# Nanobody variants against a pyridoxamine 5'-phosphate oxidase domain protein

The target was the pyridoxamine 5'-phosphate oxidase N-terminal domain-containing protein from the Microgenomates group.

Target sequence: MSNKERLFQFFSSHPLMVISTVDANGKPQSAVVGFGQTEKLELFFGTSNTTRKYKNLNANSHVAAVIGWEEATVQYEGEARELVPGEELEQYKEAYYTKSPSSRQFGELPDERFFLITPKWIRYTDVKTHEVFEITL

Starting nanobody, numbered sequentially rather than by an antibody scheme: EVQLVESGGGVVQPGGSLRLSCAASGFTFSDRVMYWYRQAAGIERELIASISSDGRTTYVDSVKGRFTISRDNSENTMYLQMNSLRAEDTGLYYCATVGDPDARLFLVWGQGTLVTVSS

A model of the two together, with the target as the first chain:
């Protein structure tokens, strides 16, 4: 199994991530969000247009995330773009709601907005086996 | 702790009107998007209206033109004015908001107020 396939399976088994964004002054801000993933290791999530992360990502597309914090952890860096209504968005939503049915309660809210994160760098660390690998994209 | 209490439900004839209230406490009300949901027997809750912190509103088609959502930030209260009520409007009406404005991991609900439209 390739490292990309291992990361995809790892993301598929984790419902939540901690996402970090920066405000206009360069201050980091973090929040827990649910997310979906693609085979290209993109991350998909929704948030309200009233949140700090929404404002931050529309001003600065750089994002960091942590997925997993028990027996293994992933550090993830990438860039976010807001998805507009259309077929692309509906495909990501369909895949995400299959992973996380409870997230449907947010997806139809009028203030909900959606982002796709394209990965630039990922590190996997298994705390028990001490295995570490990185992928630059 | 976010707390929401609905009131104003009752029995009304078709074509009648009701005004629902949602009293809120435990958070900064003026910063939050607020929602009304309703639930008919045997059906999942459905979103019917929303109001943003700056007063912008949305409605589902089935209530548009008949229902009006509003808020009074000085009283920490949201309202739903329901006019031209129909039998299909019968159900439990819930107000809702997010539990945390930044994380948004779950919605908080009131206990609901019953609206019955019957002759």
């Amino acid at each position: 199994m390739s490292n990309k396939e291992r990361l995809f399976q790892f993301f598929s088994s984790h419902p939540l991530m901690v996402i970090s964004t920066v405000d206009a002054n360069g201050k980091p801000q973090s929040a827990v969000v649910g997310f979906g993933q693609t085979e290209k290791l993109e991350l998909f999530f929704g948030t309200s247009n009233t949140t700090r992360k929404y404002k931050n990502l529309n001003a600065n597309s750089h994002v960091a995330a942590v997925i997993g914090w028990e027996e293994a952890t992933v550090q993830y860096e990438g860039e976010a773009r807001e998805l507009v209504p259309g077929e692309e968005l509906e495909q990501y939503k369909e895949a995400y709601y299959t992973k996380s049915p409870s997230s449907r309660q947010f997806g139809e809210l009028p203030d909900e907005r959606f982002f796709l994160i394209t990965p630039k760098w990922i590190r996997y660390t298994d705390v028990k086996t001490h295995e570490v690998f990185e992928i630059t994209l | 702790e976010v707390q929401l209490v609905e009131s104003g439900g009752g029995v009304v004839q078709p074509g009648g009107s009701l005004r629902l209230s949602c009293a809120a406490s435990g958070f900064t009300f003026s910063d939050r998007v607020m929602y009304w949901y309703r639930q008919a027997a045997g059906i999942e809750r459905e979103l019917i209206a929303s109001i943003s912190s700056d007063g912008r509103t949305t409605y589902v088609d089935s209530v548009k033109g008949r229902f009006t959502i509003s808020r009074d930030n000085s009283e920490n209260t949201m309202y739903l004015q329901m006019n031209s009520l129909r039998a299909e409007d019968t159900g439990l009406y819930y107000c809702a908001t997010v539990g945390d404005p930044d994380a948004r991991l779950f919605l908080v609900w009131g206990q609901g107020t019953l609206v019955t439209v019957s002759s």

All structures and changes in binding described here were predicted by computer, and none was measured in an experiment.

## Step 1: Val33Ala and Arg104Leu

With Val33Ala in CDR1 and Arg104Leu in CDR3, the nanobody underperformed the starting sequence in silico. Its Val33 had rested against target Thr50 and Asp111, while its Arg104 had lain against target Ser48 and formed a salt bridge with Glu112. The variant could not be placed reliably, so its contacts were unknown. Either the smaller side chain or the missing charge could have been responsible, and the start remained the parent sequence.

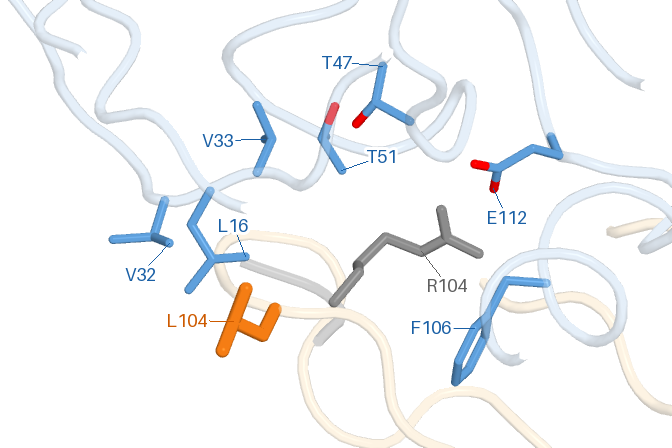
Arg104Leu, with the old side chain in gray, the new one in orange and target residues, including Leu16, Val32 and Glu112, in blue. Only one of the repeated predictions is pictured each time, with dashes for its possible hydrogen bonds; the text counts only contacts that most of the models share.

## Step 2: Ser50Val and Leu105Trp

Ser50Val in CDR2 and Leu105Trp in CDR3 sharply reduced predicted binding. In the parent sequence, Ser50 sat against target Pro110 and Leu105 against target Val32. Both swaps added bulk where the chains already met, so crowding was plausible, although there was no dependable model of the variant to show it.

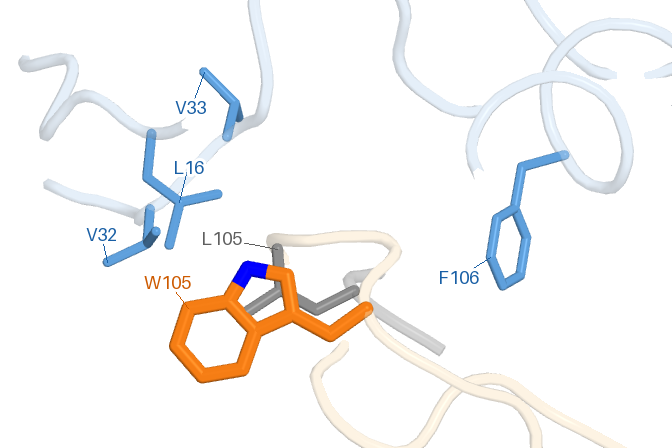
Leu105Trp among target Leu16, Val32, Val33 and Phe106.

## Step 3: Asp102Tyr and Leu107Asn

The CDR3 swaps Asp102Tyr and Leu107Asn made the modelled interface deteriorate badly. Binder Asp102 had formed a salt bridge with target Arg52 and a backbone hydrogen bond to Lys53, and binder Leu107 had leaned on target Gln105 and Phe106. Tyrosine removed a complementary charge, while asparagine put a polar amide in place of a hydrophobic contact. Either might have hurt, and the binding mode became uncertain.

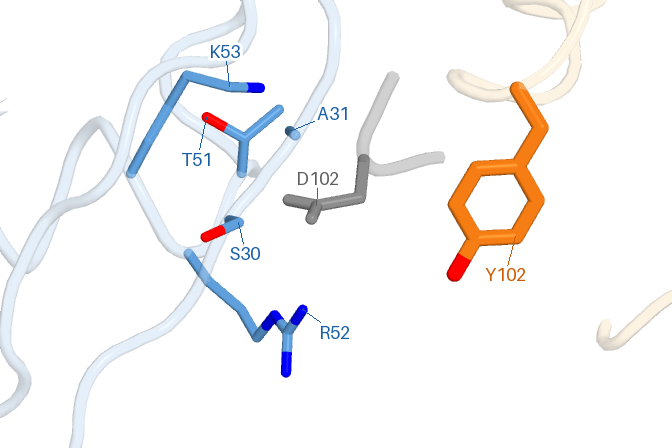
Asp102Tyr laid onto the parent's pose, near target Thr51, Arg52 and Lys53.

## Step 4: Ser53Ile and Phe106Thr

Ser53Ile in CDR2 and Phe106Thr in CDR3 improved predicted binding, and both were carried forward. Binder Ser53 had made no consistent contact, whereas the larger isoleucine reached target Thr50, whose methyl group offers a little nonpolar surface. Binder residue 106 only grazed the target's own Phe106, before and after, but binder Val98 now settled against that ring. The gain could have come from the isoleucine, from a less bulky CDR3 seating better, or from both.

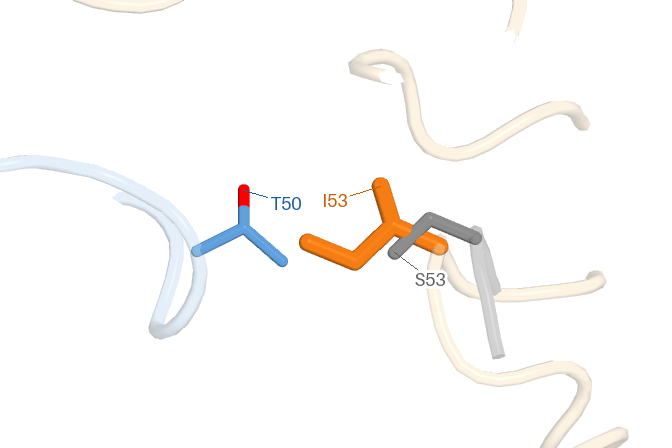
Ser53Ile beside target Thr50.

## Step 5: Tyr35Phe and Val98Ile

A variant carrying Tyr35Phe in CDR1 and Val98Ile in CDR3 underperformed the new parent sequence by a wide margin in silico. Binder Tyr35 had contacted target Leu109 and Asp111, hydrogen bonding to the latter, and phenylalanine lacks the hydroxyl for such a bond. Isoleucine also added a carbon where binder Val98 met target Phe106. The missing hydroxyl was a natural suspect, but paired swaps and an unreliable pose left the question open.

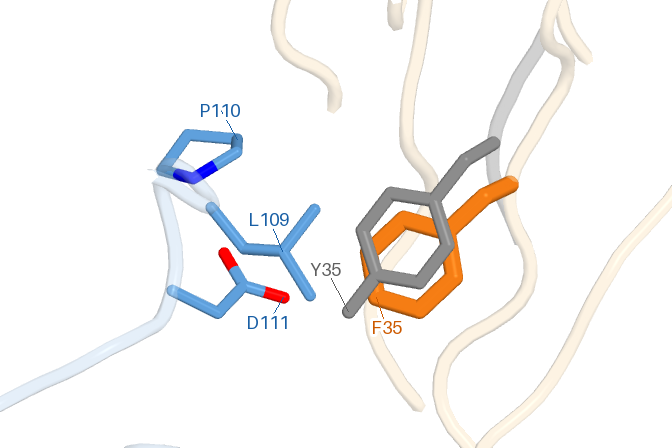
Tyr35Phe next to target Leu109, Pro110 and Asp111.

## Step 6: Ile53Leu and Arg104Ile

After Ile53Leu and Arg104Ile, predicted binding was greatly reduced, and no convincing complex emerged. In the parent sequence, Ile53 touched target Thr50, while Arg104 lay against target Ser48 and by now formed salt bridges with both Asp111 and Glu112. Leucine merely moved a branch point, so the loss of the positive charge facing that acidic pair seemed the likelier cause.

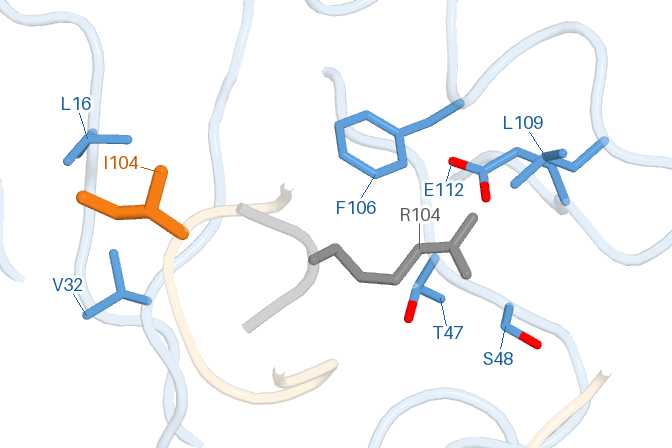
Arg104Ile superimposed on the parent's pose, with target residues including Ser48, Leu109 and Glu112.

## Step 7: Ser50Glu and Ala103Val

Combining Ser50Glu in CDR2 with Ala103Val in CDR3 caused a severe deterioration of the modelled interface. Binder Ser50 had adjoined target Pro110, and binder Ala103 had only brushed target Val32. Glutamate may have been too long for its position, or been repelled by nearby target Asp111. The variant's placement was too uncertain to confirm this, and the valine could also have contributed.

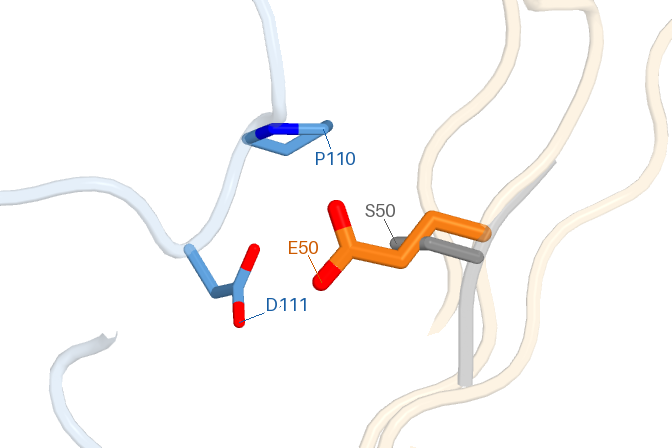
Ser50Glu near target Pro110 and Asp111.

## Step 8: Val33Asn and Asp102Leu

Val33Asn with Asp102Leu heavily underperformed in silico. Where binder Val33 had rested on target Thr50 and Asp111, asparagine hydrogen bonded to both and to Ser48. Binder Leu102 lay against target Val32, giving up the aspartate's salt bridges with target Arg52 and Lys53 and its backbone hydrogen bond to Lys53. Hydrogen bonds at an interface largely replace bonds to water, so the new ones may have been poor compensation for the lost charge pairing.

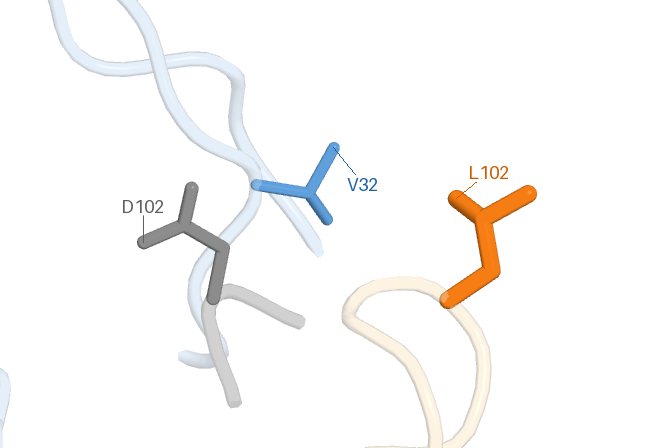
Asp102Leu beside target Val32, with the parent binder laid onto the new pose.

## Step 9: Arg104Phe

On its own, Arg104Phe reduced predicted binding steeply. The ring found target Leu16, but the arginine's contact with target Ser48 and its salt bridges with Asp111 and Glu112 disappeared. The effects spread along CDR3: Val98 left target Phe106, and Asp102 lost its bonds to target Lys53 while gaining contacts with Thr51 and Arg52. This suggested that a hydrophobic contact could not make up for leaving the acidic pair without a positive partner.

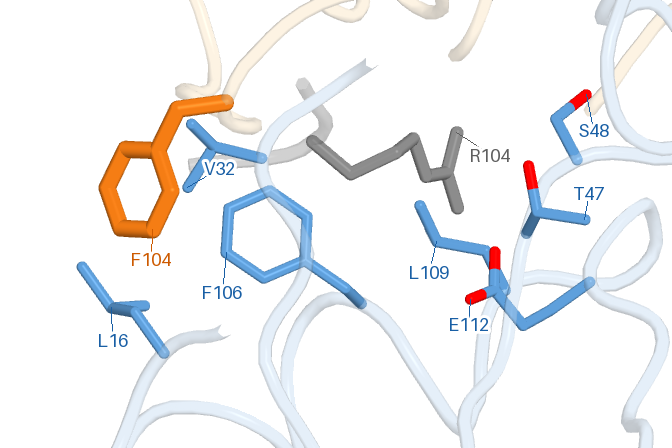
Arg104Phe among target residues including Leu16, Val32, Ser48 and Glu112.

## Step 10: Val98Trp and Asp102Tyr

With Val98Trp and Asp102Tyr, the modelled interface deteriorated markedly. Tryptophan put a large, rigid ring where binder Val98 had met target Phe106, and tyrosine could not reproduce the aspartate's salt bridges with target Arg52 and Lys53. No trustworthy pose was obtained. Removing the acid at binder position 102 had again accompanied a large loss, though always alongside another swap.

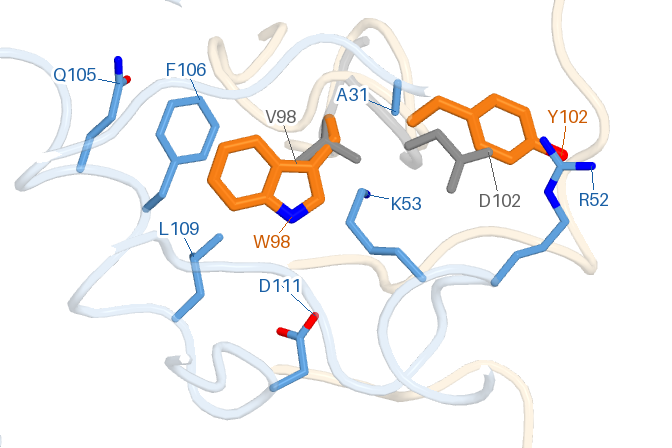
Asp102Tyr and Val98Trp laid onto the parent's pose, with target residues including Arg52, Lys53, Phe106 and Asp111.

## Step 11: Val33His and Ile53Leu

Val33His and Ile53Leu left predicted binding much reduced. Binder His33 kept the valine's contact with target Asp111 but not with Thr50, while binder Leu53 still touched Thr50 as isoleucine had. Binder Val98 also came away from target Phe106. The larger histidine may have shifted the nanobody, but these modest changes did not fully explain so large a drop.

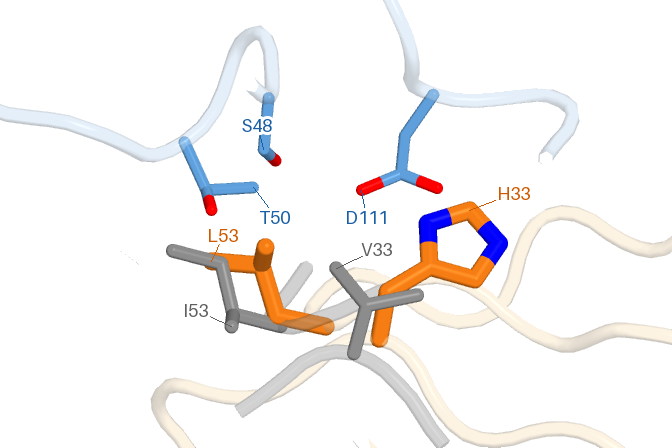
Val33His and Ile53Leu with target Ser48, Thr50 and Asp111.

## Step 12: Ser52Asp and Leu107Arg

Ser52Asp in CDR2, paired with Leu107Arg in CDR3, strongly underperformed in silico and gave no well-defined complex. Binder Ser52 had been in marginal contact with target Thr50, whereas binder Leu107 had nestled against target Gln105 and Phe106. Both swaps introduced a charge beside uncharged partners, where partial burial may have been costly.

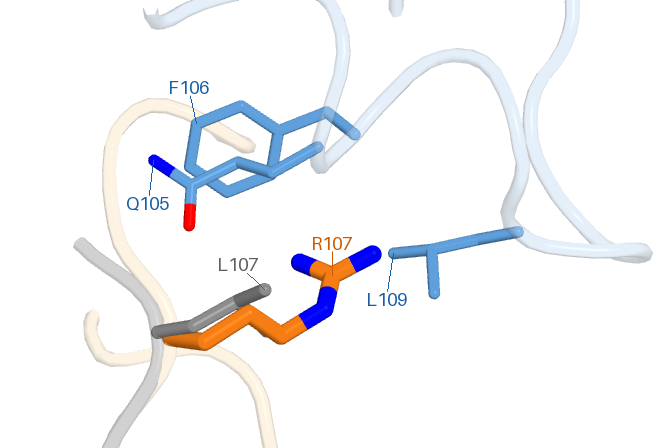
Leu107Arg placed on the parent's pose, beside target Gln105, Phe106 and Leu109.

## Step 13: Thr106Val

Thr106Val left predicted binding essentially unchanged, and the parent sequence kept its threonine. The two side chains are similar in shape, and each only skimmed target Phe106. With so little contact, exchanging a hydroxyl for a methyl group apparently mattered little.

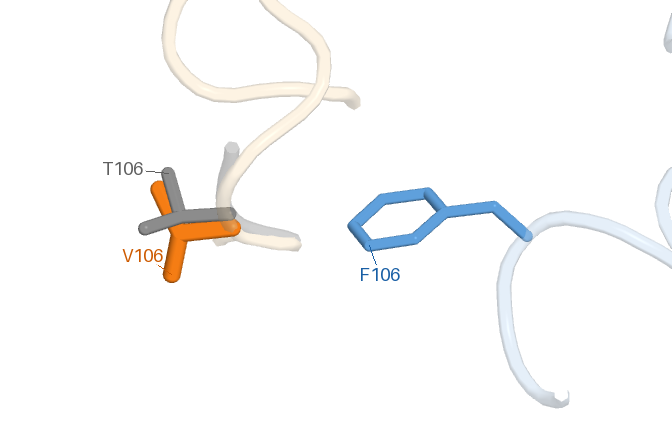
Binder Thr106Val beside target Phe106.

## Step 14: Val98Arg

The single swap Val98Arg outperformed the parent sequence in silico and was retained. Valine had touched target Phe106, whereas arginine extended to target Ser48 and formed salt bridges with Asp111 and Glu112. Its length and charge probably let it satisfy the acidic pair from the base of CDR3.

Other contacts appeared with it. Binder framework residue Leu47 met target Leu109, binder Asp102 hydrogen bonded to the backbone of target Arg52, and the main chain of binder Arg104 bonded to that of target Val32.

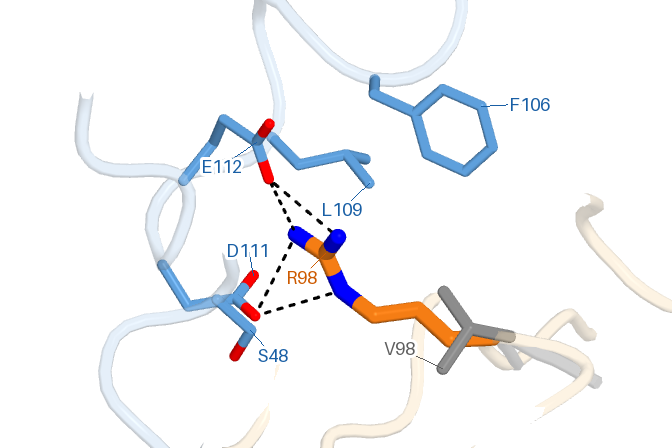
Val98Arg among target Ser48, Phe106, Leu109, Asp111 and Glu112.

## Step 15: Arg98Phe and Pro101Leu

When Arg98Phe and Pro101Leu were introduced, predicted binding fell far below that of the new parent sequence. Phenylalanine could not supply the salt bridges from binder Arg98 to target Asp111 and Glu112, which was the simplest explanation. Binder Pro101 had scarcely touched target Thr51, but replacing it might also have loosened CDR3. The variant's pose was too doubtful to interpret.

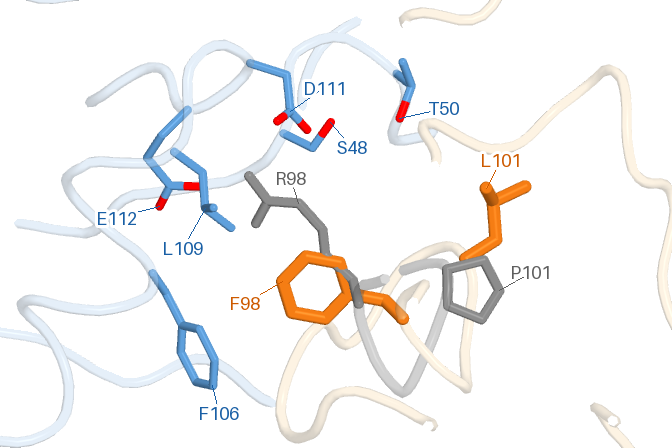
Arg98Phe and Pro101Leu with target residues including Ser48, Thr50, Asp111 and Glu112.

## Step 16: Asp102Glu and Leu105Pro

With Asp102Glu and Leu105Pro, the modelled interface improved, and both entered the parent sequence. Glutamate preserved the salt bridge with target Arg52 and the hydrogen bond to its backbone, and the longer side chain lay along target Thr51 and Arg52. The aspartate's bonds to target Lys53 were lost, but the backbone of binder Pro101 now bonded to that lysine.

Binder Pro105 sat against target Phe106, whereas leucine had touched target Val32. Binder Arg104 now rested against Val32, losing its main-chain bond there, its contact with target Gly46 and its hydrogen bond to target Tyr96. Binder Arg98 gained contact with target Leu109. Proline may have stiffened the loop while glutamate extended its reach, but their contributions could not be separated.

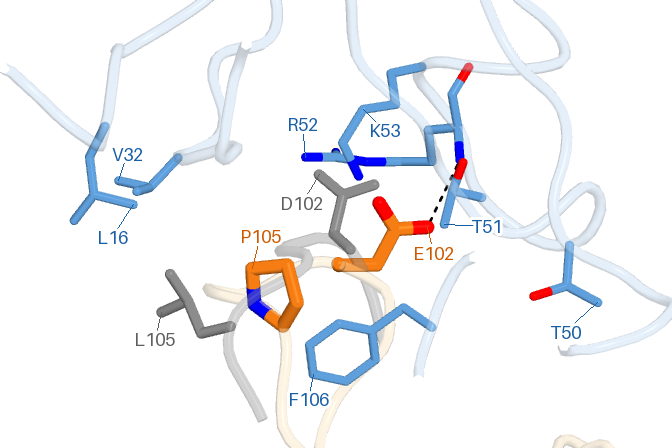
Asp102Glu and Leu105Pro with target residues including Val32, Thr51, Arg52, Lys53 and Phe106.

## Step 17: Gly99Leu and Arg104Leu

Gly99Leu and Arg104Leu performed about as well as the parent sequence in silico, and neither was kept. Binder position 99 made no lasting contact in either form, and Leu104 covered target Leu16 and Val32 as the arginine had. The contact of binder Arg98 with target Leu109 and the bond from binder Pro101 to target Lys53 were lost at little apparent cost.

Earlier variants lacking Arg104 had all underperformed. The likely difference was that binder Arg98 now served the acidic pair, leaving position 104 a packing role that leucine could fill.

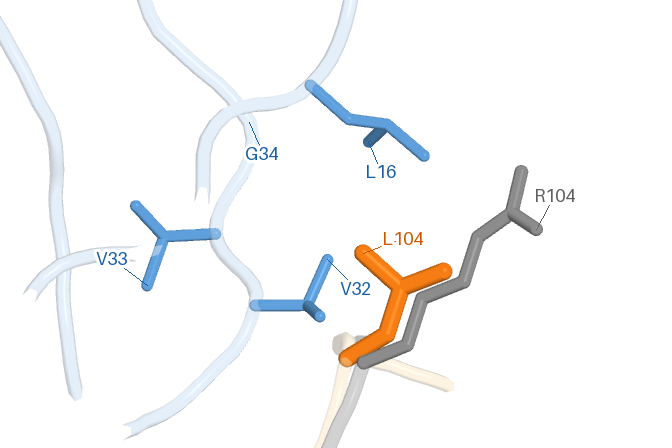
Arg104Leu beside target Leu16, Val32, Val33 and Gly34.

## Step 18: Tyr35Thr and Thr58Gln

Tyr35Thr in CDR1 and Thr58Gln in CDR2 reduced predicted binding and were not retained. The short Thr35 hardly reached target Leu109 and lacked the tyrosine's hydrogen bond to Asp111. Gln58 only grazed target Pro110, on which threonine had rested. Binder Leu47 also lost contact with that proline, although binder Val33 gained it. Together, the swaps seemed to loosen the fit around this target loop.

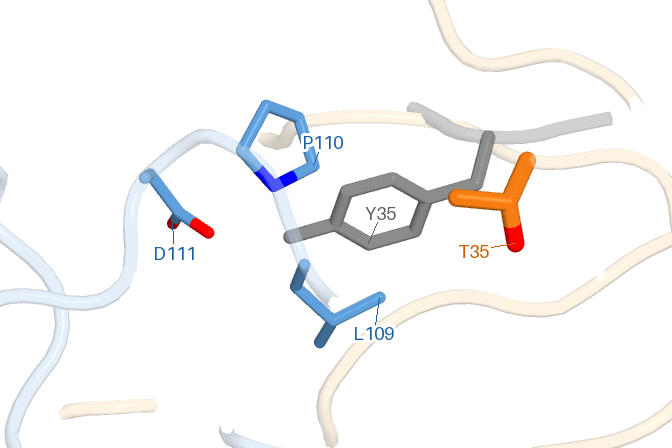
Tyr35Thr next to target Leu109, Pro110 and Asp111.

## The resulting design

The best sequence overall came from step 16: EVQLVESGGGVVQPGGSLRLSCAASGFTFSDRVMYWYRQAAGIERELIASISIDGRTTYVDSVKGRFTISRDNSENTMYLQMNSLRAEDTGLYYCATRGDPEARPTLVWGQGTLVTVSS

It carried Ser53Ile, Val98Arg, Asp102Glu, Leu105Pro and Phe106Thr. It far outperformed the start in silico, and its interface was predicted with confidence.

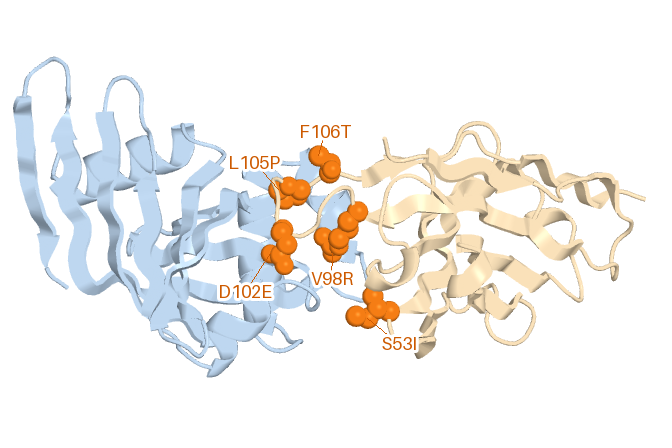
The whole final complex, with the target in pale blue, the binder in pale orange and side chains that differ from the start as orange spheres.

## What this target wants from a binder

The predictions favor complementary charges on CDR3. Target Asp111 and Glu112 call for a long, positive side chain, and arginine at binder position 98 was the only swap to improve predicted binding on its own. With it present, position 104 appears able to cover target Leu16 and Val32 as either arginine or leucine. Target Arg52 favors an acid at binder position 102, glutamate in the best design.

Around these charges, the models favor close packing. Binder Pro105 and Leu107 provide nonpolar surfaces for the target helix bearing Phe106. The target stretch from Glu108 to Asp111 is met by compact binder residues Val33, Ser50 and Thr58, by framework Leu47, and by hydrogen bonds from binder Tyr35 to Asp111 and binder Tyr37 to Glu108. Binder Ile53 arrived with a gain but was not among the final contacts, and position 106 accepted threonine or valine.

Above all, the predictions argue against leaving the target's acidic pair without a positive partner. On the weaker evidence of paired swaps, they also disfavor removing the binder's acid at 102 or tyrosine at 35, replacing Val33, enlarging Ser50, and putting a polar or charged side chain at 107.